# Side-chain variants of a minibinder against archaeal GrpE

The surface covered by this minibinder is a largely hydrophobic patch formed by two helical stretches of archaeal GrpE, the nucleotide exchange factor of the chaperone DnaK. Leucine, valine and isoleucine side chains make up much of the patch, with glutamates alongside them. All complexes described here are models, and every binding outcome is a prediction drawn from them rather than a measurement.

Target sequence: MGLRILDGMSEEGAESLEELKAQNKELLERLSYAMAEMANLRRVMEKEVSRAEQAAAERLLRKLITVYEDLERVVKSLETTDAPPTLAQALQMVYRELTNILASEGVEKMDVIGKEFNPFDHEAVEYIESDTVTVDTVAEVLSNGYRMGDKILKPPRVKVARPMKQSSG

Starting binder, 66 residues: SAREELRRAREEGGPAVHRMVALILMIRAALRGDRDEVQRILDEAIPHLKPEHAERARRIAEALMS

The predicted pose of the binder on its target:
């Protein structure tokens, strides 16, 4: 039993299918764009979290360097005293392990004696006049500075020799 | 507490800071004569240390308690 309406309904079904295909394509394109935006946002957020974590670790490391320096002084004093052997050995073991940890993180003592004073990197605690320098120069290191790459973890505290002012000037 | 300081060191400072804090806390306890606290600090730290680091920490704690 053939129906004349079948051709018309088939043609309308084909047009409706094409409209649905077009809508699906547009929705997929919009979804793809939204997914790309989310992926980019996720990448930015992950980078900011990593930066914050690194900053927190560096802040803690700055505090721990002070304790490390105190231990260094104690260990060095043990070389000239009759400390109990087991305690002296234990303190030296800890000092050595802390030194290894700092080195593994890329932490270095700053070598600044005799170099030009840099107020961005160095902390001046005393100035003296000198007739042997032509620019402000680090004359003495009162406490060591530490850096990790280009980042100053603890600035050296220094005595600065500054050029004497000429009396005829 | 020492347990809380170690947890914060792990979470905020990462492995190197955690190892440094554990060693420093053990020294501080040993200087107070608190050998039980040295052992407690060691026990709290070990599960979060690589095997070679845990072995070094044990030897240090033994020296501090002797």
């Amino acid at each position: 039993m053939g129906l004349r309406i079948l051709d018309g309904m088939s043609e309308e079904g084909a047009e409706s299918l094409e409209e649905l295909k077009a809508q699906n394509k547009e929705l997929l394109e919009r979804l793809s764009y939204a997914m790309a935006e989310m992926a980019n946002l996720r990448r930015v957020m992950e980078k900011e979290v990593s930066r914050a974590e690194q900053a927190a670790a560096e802040r803690l490391l700055r505090k721990l360097i002070t304790v490390y320096e105190d231990l260094e002084r104690v260990v060095k004093s043990l070389e000239t005293t009759d400390a109990p052997p087991t305690l002296a050995q234990a303190l030296q073991m800890v000092y050595r392990e802390l030194t290894n940890i700092l080195a593994s993180e890329g932490v270095e003592k700053m070598d600044v004696i005799g170099k030009e004073f840099n107020p961005f990197d160095h902390e001046a605690v005393e100035y003296i006049e000198s007739d042997t320098v032509t620019v402000d120069t680090v004359a003495e290191v009162l406490s060591n500075g530490y850096r990790m790459g280009d980042k100053i973890l603890k600035p050296p505290r220094v005595k600065v020799a500054r050029p004497m002012k000429q009396s005829s000037g | 507490s020492a347990r809380e300081e170690l947890r914060r060191a792990r979470e905020e400072g990462g492995p190197a800071v955690h190892r440094m804090v554990a060693l420093i806390l053990m020294i501080r306890a040993a200087l107070r004569g608190d050998r039980d606290e040295v052992q407690r600090i060691l026990d709290e730290a070990i599960p979060h240390l690589k095997p070679e680091h845990a072995e070094r920490a044990r030897r240090i704690a033994e020296a501090l308690m002797s």

The binder engages the target mainly through helices 2 and 4. On helix 2, Val17, Met20, Val21, Leu23, Ile24 and Ile27 form a nonpolar ridge, while helix 4 contributes Ile60, Ala63 and Leu64. Binder Arg19 and Arg56, one from each helix, form salt bridges with target Glu97. Each candidate is made from, and compared with, the best design so far, called the parent.

## 1. p.Leu23Phe/p.Arg59Pro

With p.Leu23Phe/p.Arg59Pro, predicted binding is stronger than for the starting design. Binder Leu23 rests against target Glu97 and Leu98; the phenylalanine ring keeps both and also reaches Val94 and Ile101. Binder Leu64 gains contact with target Val94 too. Position 59, on helix 4, only grazes target Met93 as either arginine or proline. Fuller coverage of nonpolar surface by the ring is a plausible explanation, although this candidate cannot separate the two changes. Both are carried forward.

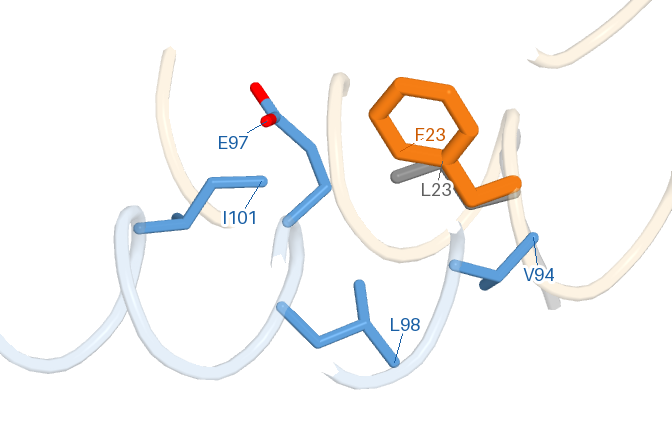
Binder change p.Leu23Phe, with the old side chain in gray, the new one in orange, and target Val94, Glu97, Leu98 and Ile101 in blue. Each close-up shows one of several predicted models, with close polar atoms joined by dashes; some don't hold up in repeat predictions, and the text doesn't count them.

## 2. p.Val17Met/p.Phe23Leu

Predicted affinity decreases sharply with p.Val17Met/p.Phe23Leu. In the parent, Val17 nestles against target Leu60, Leu61 and Leu64, while Phe23 covers the area around target Leu98. The candidate cannot be placed reliably on the target, so its contacts are unknown. Methionine may crowd the first site and leucine may underfill the second. The parent is kept.

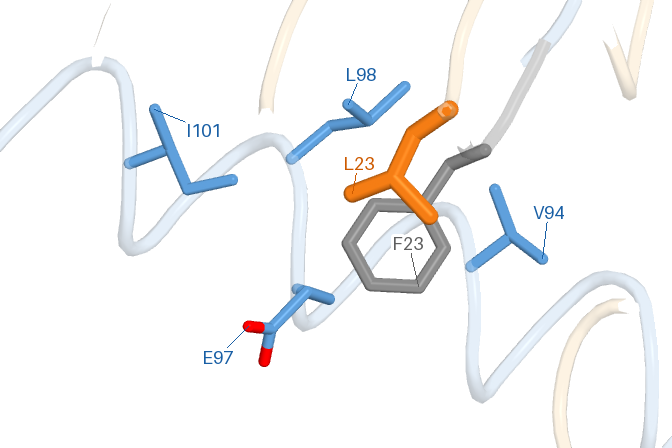
Binder change p.Phe23Leu beside target Val94, Glu97, Leu98 and Ile101.

## 3. p.Ala16Met

The p.Ala16Met candidate is expected to be a much weaker binder. The methyl group of binder Ala16 lies against target Glu105, and with methionine there, no dependable model of the complex emerges. A reasonable inference is that helix 2 passes too close to the target to accommodate a long side chain. Alanine stays.

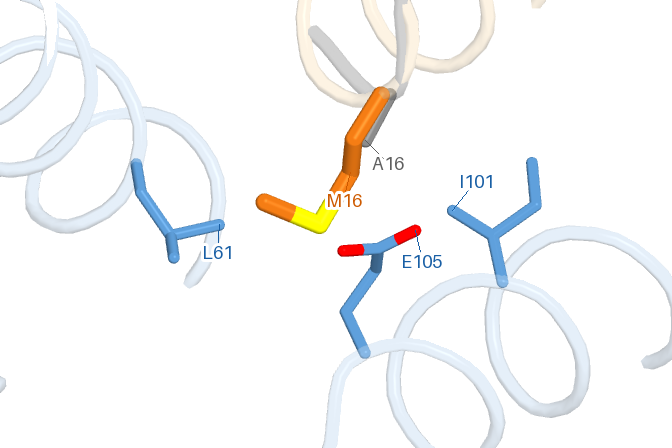
Binder change p.Ala16Met with target Leu61, Ile101 and Glu105.

## 4. p.Phe23Met

On its own, p.Phe23Met is computed to be strongly unfavorable. The parent's ring spans target Val94, Glu97, Leu98 and Ile101, whereas the methionine variant has no well-defined bound position. Hydrophobicity alone therefore seems insufficient: a slender, flexible chain probably cannot replace the broad, rigid face of phenylalanine, which is retained.

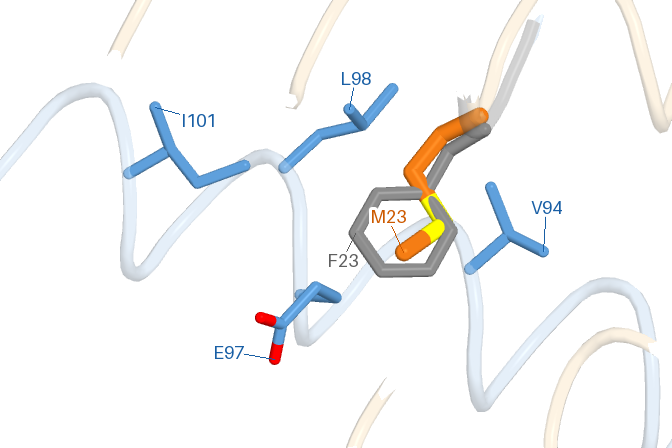
Binder change p.Phe23Met among target Val94, Glu97, Leu98 and Ile101.

## 5. p.Arg19Met/p.Phe23Ile

For p.Arg19Met/p.Phe23Ile, predicted binding is greatly reduced. Binder Arg19 pairs with target Glu97 and leans on Ile101, both of which also touch binder Phe23. Methionine has no charge to sustain the salt bridge, and isoleucine has less reach than the ring. Either loss could matter, but the modeled complex is too uncertain to distinguish them. Neither change is adopted.

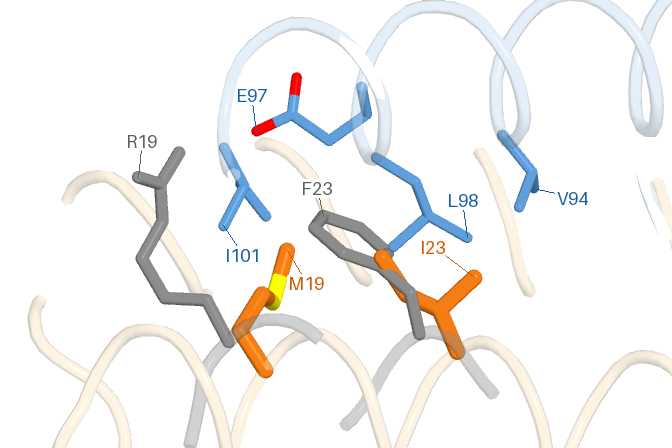
Binder changes p.Arg19Met/p.Phe23Ile with target Val94, Glu97, Leu98 and Ile101.

## 6. p.Ile24Pro

Introducing p.Ile24Pro makes predicted binding far weaker. Binder Ile24 meets target Val67 in the parent, while the proline variant yields no trustworthy arrangement of the chains. Proline lacks the amide hydrogen needed for helical hydrogen bonding, so it probably distorts helix 2 in the midst of its binding face. The parent stands.

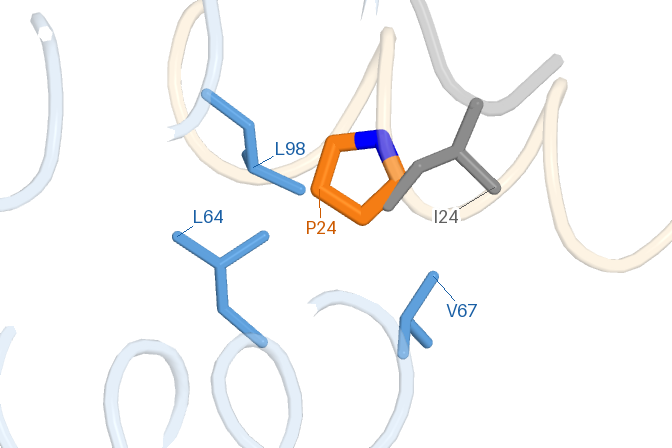
Binder change p.Ile24Pro near target Leu64, Val67 and Leu98.

## 7. p.Arg19Lys

The change p.Arg19Lys brings a large decrease in predicted affinity. The parent's salt bridge to target Glu97 and its contact with Ile101 have no reliable counterpart, since the binder's placement becomes uncertain. Lysine is also positive, which suggests that charge is not enough. Arginine's greater length and flat guanidinium group may be what allow it to serve both partners, and it remains in place.

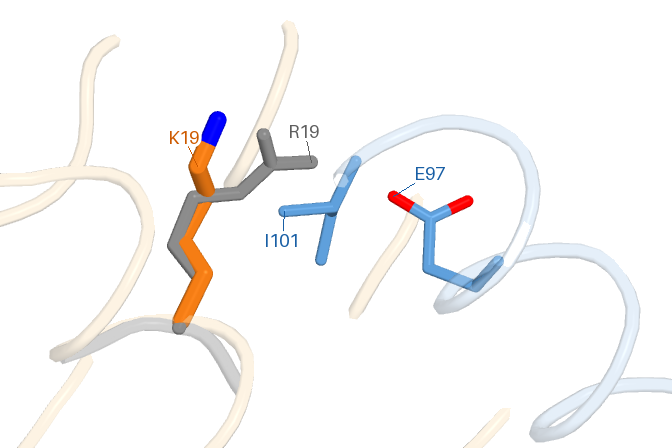
Binder change p.Arg19Lys with target Glu97 and Ile101.

## 8. p.Arg56His

Predicted binding is reduced by p.Arg56His. From helix 4, binder Arg56 lies along target Glu97 and forms a salt bridge with it, whereas histidine makes only glancing contact. Being shorter and mostly uncharged at neutral pH, histidine is poorly suited to this pairing, and the lost bridge likely accounts for the result. The change is discarded.

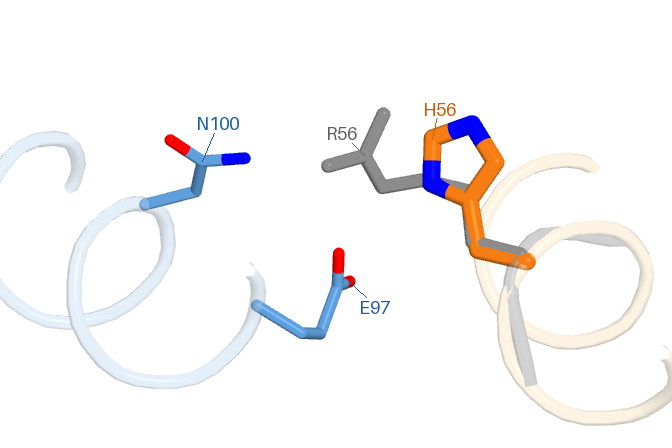
Binder change p.Arg56His beside target Glu97 and Asn100.

## 9. p.Ala16Val/p.Val17Ile

The p.Ala16Val/p.Val17Ile candidate is expected to bind far more weakly than the parent. Both changes add modest bulk, one facing target Glu105 and the other facing target Leu60, Leu61 and Leu64. No credible bound arrangement results. Together with candidates 2 and 3, this suggests little spare room at this end of helix 2, although neither change can be blamed individually. The parent is retained.

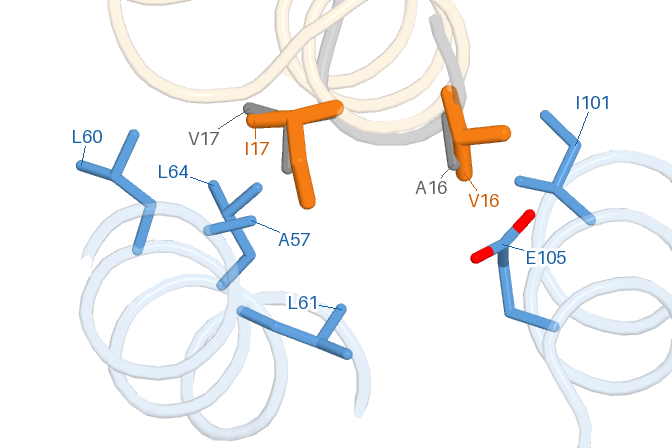
Binder changes p.Ala16Val/p.Val17Ile with target Ala57, Leu60, Leu61, Leu64, Ile101 and Glu105.

## 10. p.Phe23Leu/p.Pro59Glu

Together, p.Phe23Leu/p.Pro59Glu are computed to be unfavorable. Binder Leu23 keeps target Glu97 and Leu98 but falls short of Val94 and Ile101, and binder Leu64 also loses target Val94. Binder Glu59, like proline, only brushes target Met93. This reverses the contact gains of candidate 1 and points toward the missing ring, though an effect of position 59 cannot be excluded. Phe23 and Pro59 stay in the binder.

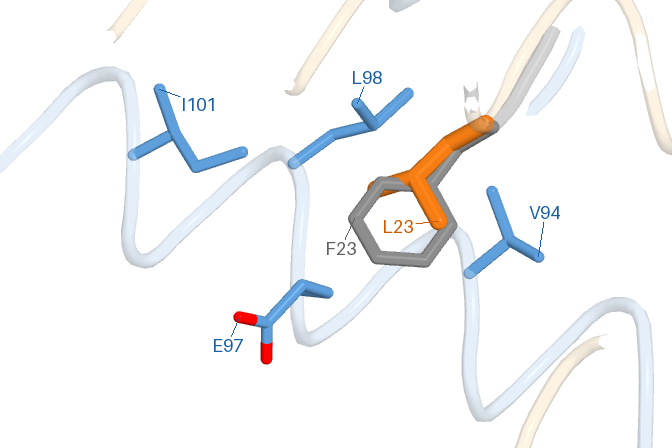
Binder change p.Phe23Leu against target Val94, Glu97, Leu98 and Ile101.

## 11. p.Met20Ile

With p.Met20Ile, predicted affinity falls steeply. Binder Met20 links both helical stretches of the target, touching Leu64 on one and Leu98, Ile101 and Leu102 on the other. The isoleucine variant cannot be positioned with any certainty. Shorter and branched next to the backbone, isoleucine probably cannot thread between these residues as methionine does. The change is not kept.

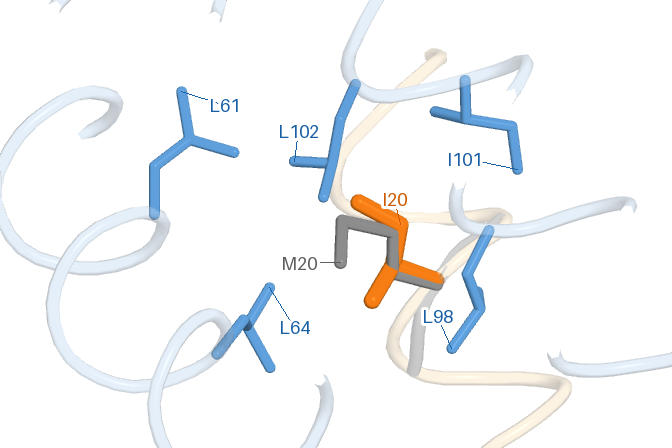
Binder change p.Met20Ile among target Leu61, Leu64, Leu98, Ile101 and Leu102.

## 12. p.Ala16Lys/p.Arg19Phe

Predicted binding is much weaker for p.Ala16Lys/p.Arg19Phe. Lysine could in principle pair with target Glu105, the neighbor of binder Ala16, but the model is too unsettled to show any such interaction. The candidate both enlarges position 16 and removes the charge that binder Arg19 offers target Glu97. Earlier single changes make either a plausible cause, and the parent continues unaltered.

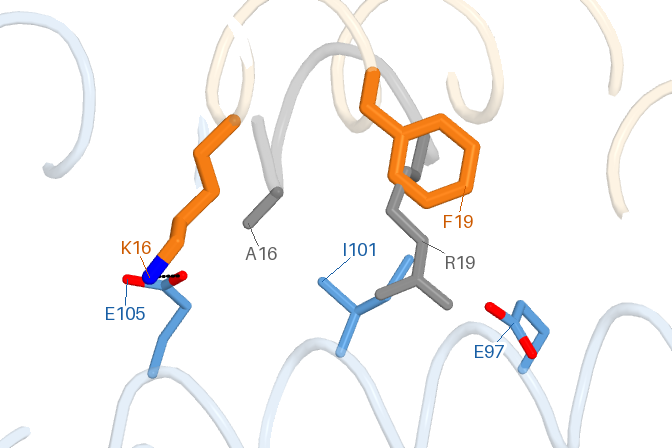
Binder changes p.Ala16Lys/p.Arg19Phe with target Glu97, Ile101 and Glu105.

## 13. p.Leu64Ile

The candidate carrying p.Leu64Ile is expected to be a weaker binder. Near the end of helix 4, binder Leu64 touches target Ala90 and Val94; isoleucine keeps only Val94. On helix 2, binder Phe23 loses target Val94 and binder Ile27 loses target Leu71. Moving the branch point toward the backbone may thus alter how both helices are seated. Leucine is kept.

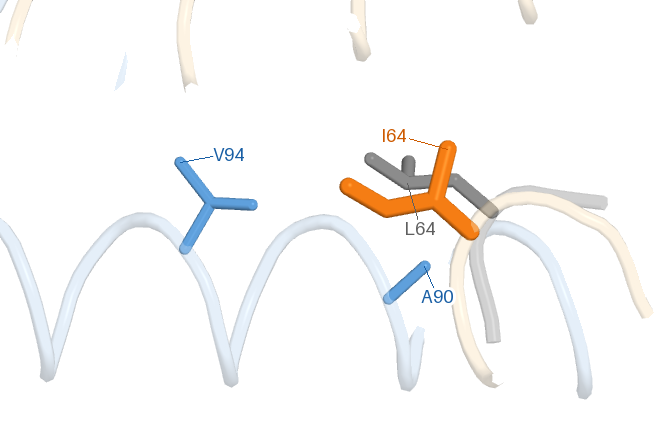
Binder change p.Leu64Ile beside target Ala90 and Val94.

## 14. p.Ala63Ile

Predicted affinity decreases with p.Ala63Ile. Alanine and isoleucine at this helix 4 position both meet target Ala90 and Met93, so the added bulk finds no new partner, while neighboring binder Leu64 parts from target Val94. The larger residue may keep the helix from settling closely, although the contacts alone do not establish this. The parent is unchanged.

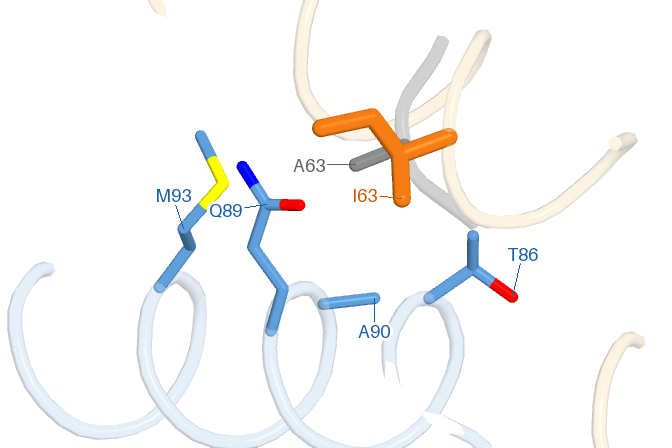
Binder change p.Ala63Ile with target Thr86, Gln89, Ala90 and Met93.

## 15. p.Ala63Met

At the same position, p.Ala63Met is computed to be unfavorable. Methionine retains alanine's contacts with target Ala90 and Met93 and extends to Gln89, but binder Leu64 again loses target Val94. That both a branched and an unbranched replacement fare worse suggests that small size matters more here than extra reach. Alanine is retained.

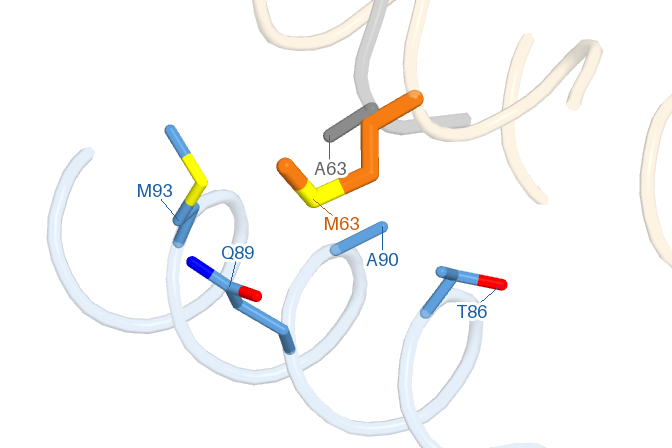
Binder change p.Ala63Met with target Thr86, Gln89, Ala90 and Met93.

## 16. p.Ile24Leu

With p.Ile24Leu, predicted binding is improved. Both isomers lie against target Val67, and the only other difference is that binder Leu64 loses target Val94, so the contacts do not explain the gain. They do indicate that this loss, also seen in candidates 14 and 15, need not be decisive. Leucine suits a helix better than isoleucine and far better than proline, which may account for the order at this position. This candidate becomes the parent.

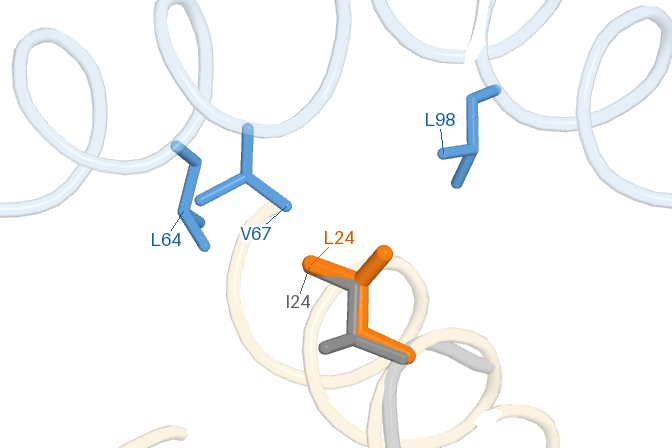
Binder change p.Ile24Leu near target Leu64, Val67 and Leu98.

## 17. p.Met20His/p.Phe23Thr

The pair p.Met20His/p.Phe23Thr greatly reduces predicted binding. In the parent, Met20 and Phe23 jointly cover target Leu98 and Ile101, with the methionine also reaching target Leu64 and Leu102. The candidate has no convincing bound geometry. Both replacements bring polar groups to a nonpolar surface, where burial without hydrogen-bond partners is probably costly, though their separate effects are unknown. Neither is carried forward.

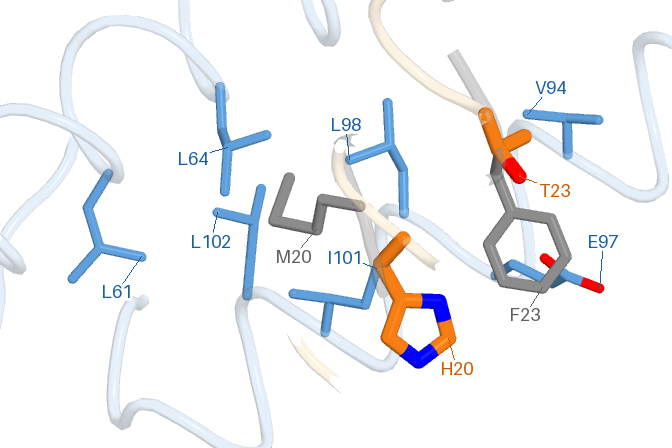
Binder changes p.Met20His/p.Phe23Thr with target Leu61, Leu64, Val94, Glu97, Leu98, Ile101 and Leu102.

## 18. p.Ile27Leu

For p.Ile27Leu, predicted affinity increases. Binder Ile27 touches target Leu71, Leu91 and Val94, whereas leucine keeps only Leu91; meanwhile binder Leu64 regains target Val94. This exchange offers no clear explanation. Leucine's helical preference or an easier fit of the two binder helices on the target may contribute. The change is adopted.

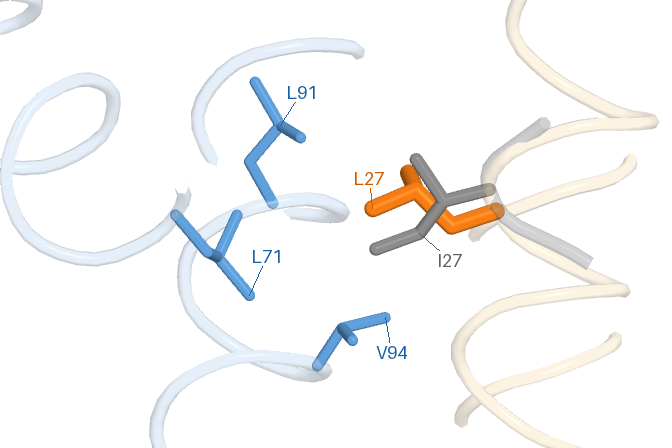
Binder change p.Ile27Leu with target Leu71, Leu91 and Val94.

## The resulting design and the preferences of the target

Candidate 18 is the best design of the series: SAREELRRAREEGGPAVHRMVAFLLMLRAALRGDRDEVQRILDEAIPHLKPEHAERARPIAEALMS

It carries p.Leu23Phe/p.Ile24Leu/p.Ile27Leu/p.Arg59Pro. Its interface is modeled with confidence, and it is expected to be a much stronger binder than the starting design.

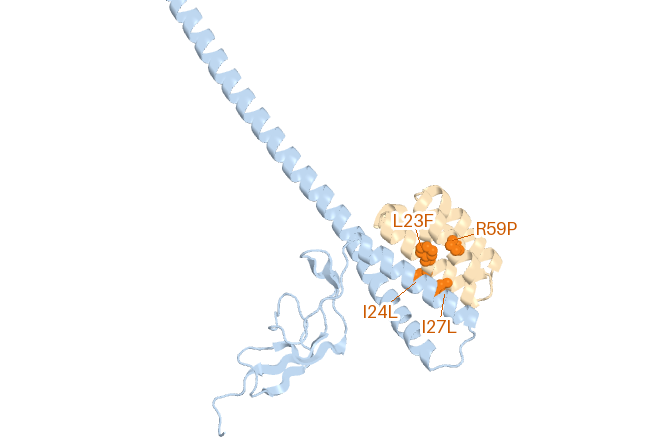
The whole final complex, with the target in pale blue, the binder in pale orange, and side chains that differ from the starting design as orange spheres.

On this surface of GrpE, the predictions favor a nonpolar face on binder helix 2, centered on a flexible methionine at position 20 and an aromatic phenylalanine at 23, which together cover target Leu98 and Ile101. Leucine is preferred to isoleucine at binder positions 24, 27 and 64. Arginines at 19 and 56 are favored as partners for target Glu97. Small side chains fare best on the binder's flanks, with alanine at 16 and 63 and, less certainly, valine at 17. Binder Pro59 lies at the margin of the interface, and its own contribution is unresolved.

The predictions argue against adding bulk at those flanking positions, placing polar residues in the hydrophobic center, or putting proline within the binding face of helix 2. They also disfavor seemingly mild replacements of the central binder residues, such as lysine for Arg19, isoleucine for Met20 or methionine for Phe23: this target appears to select for side-chain shape as well as charge and hydrophobicity.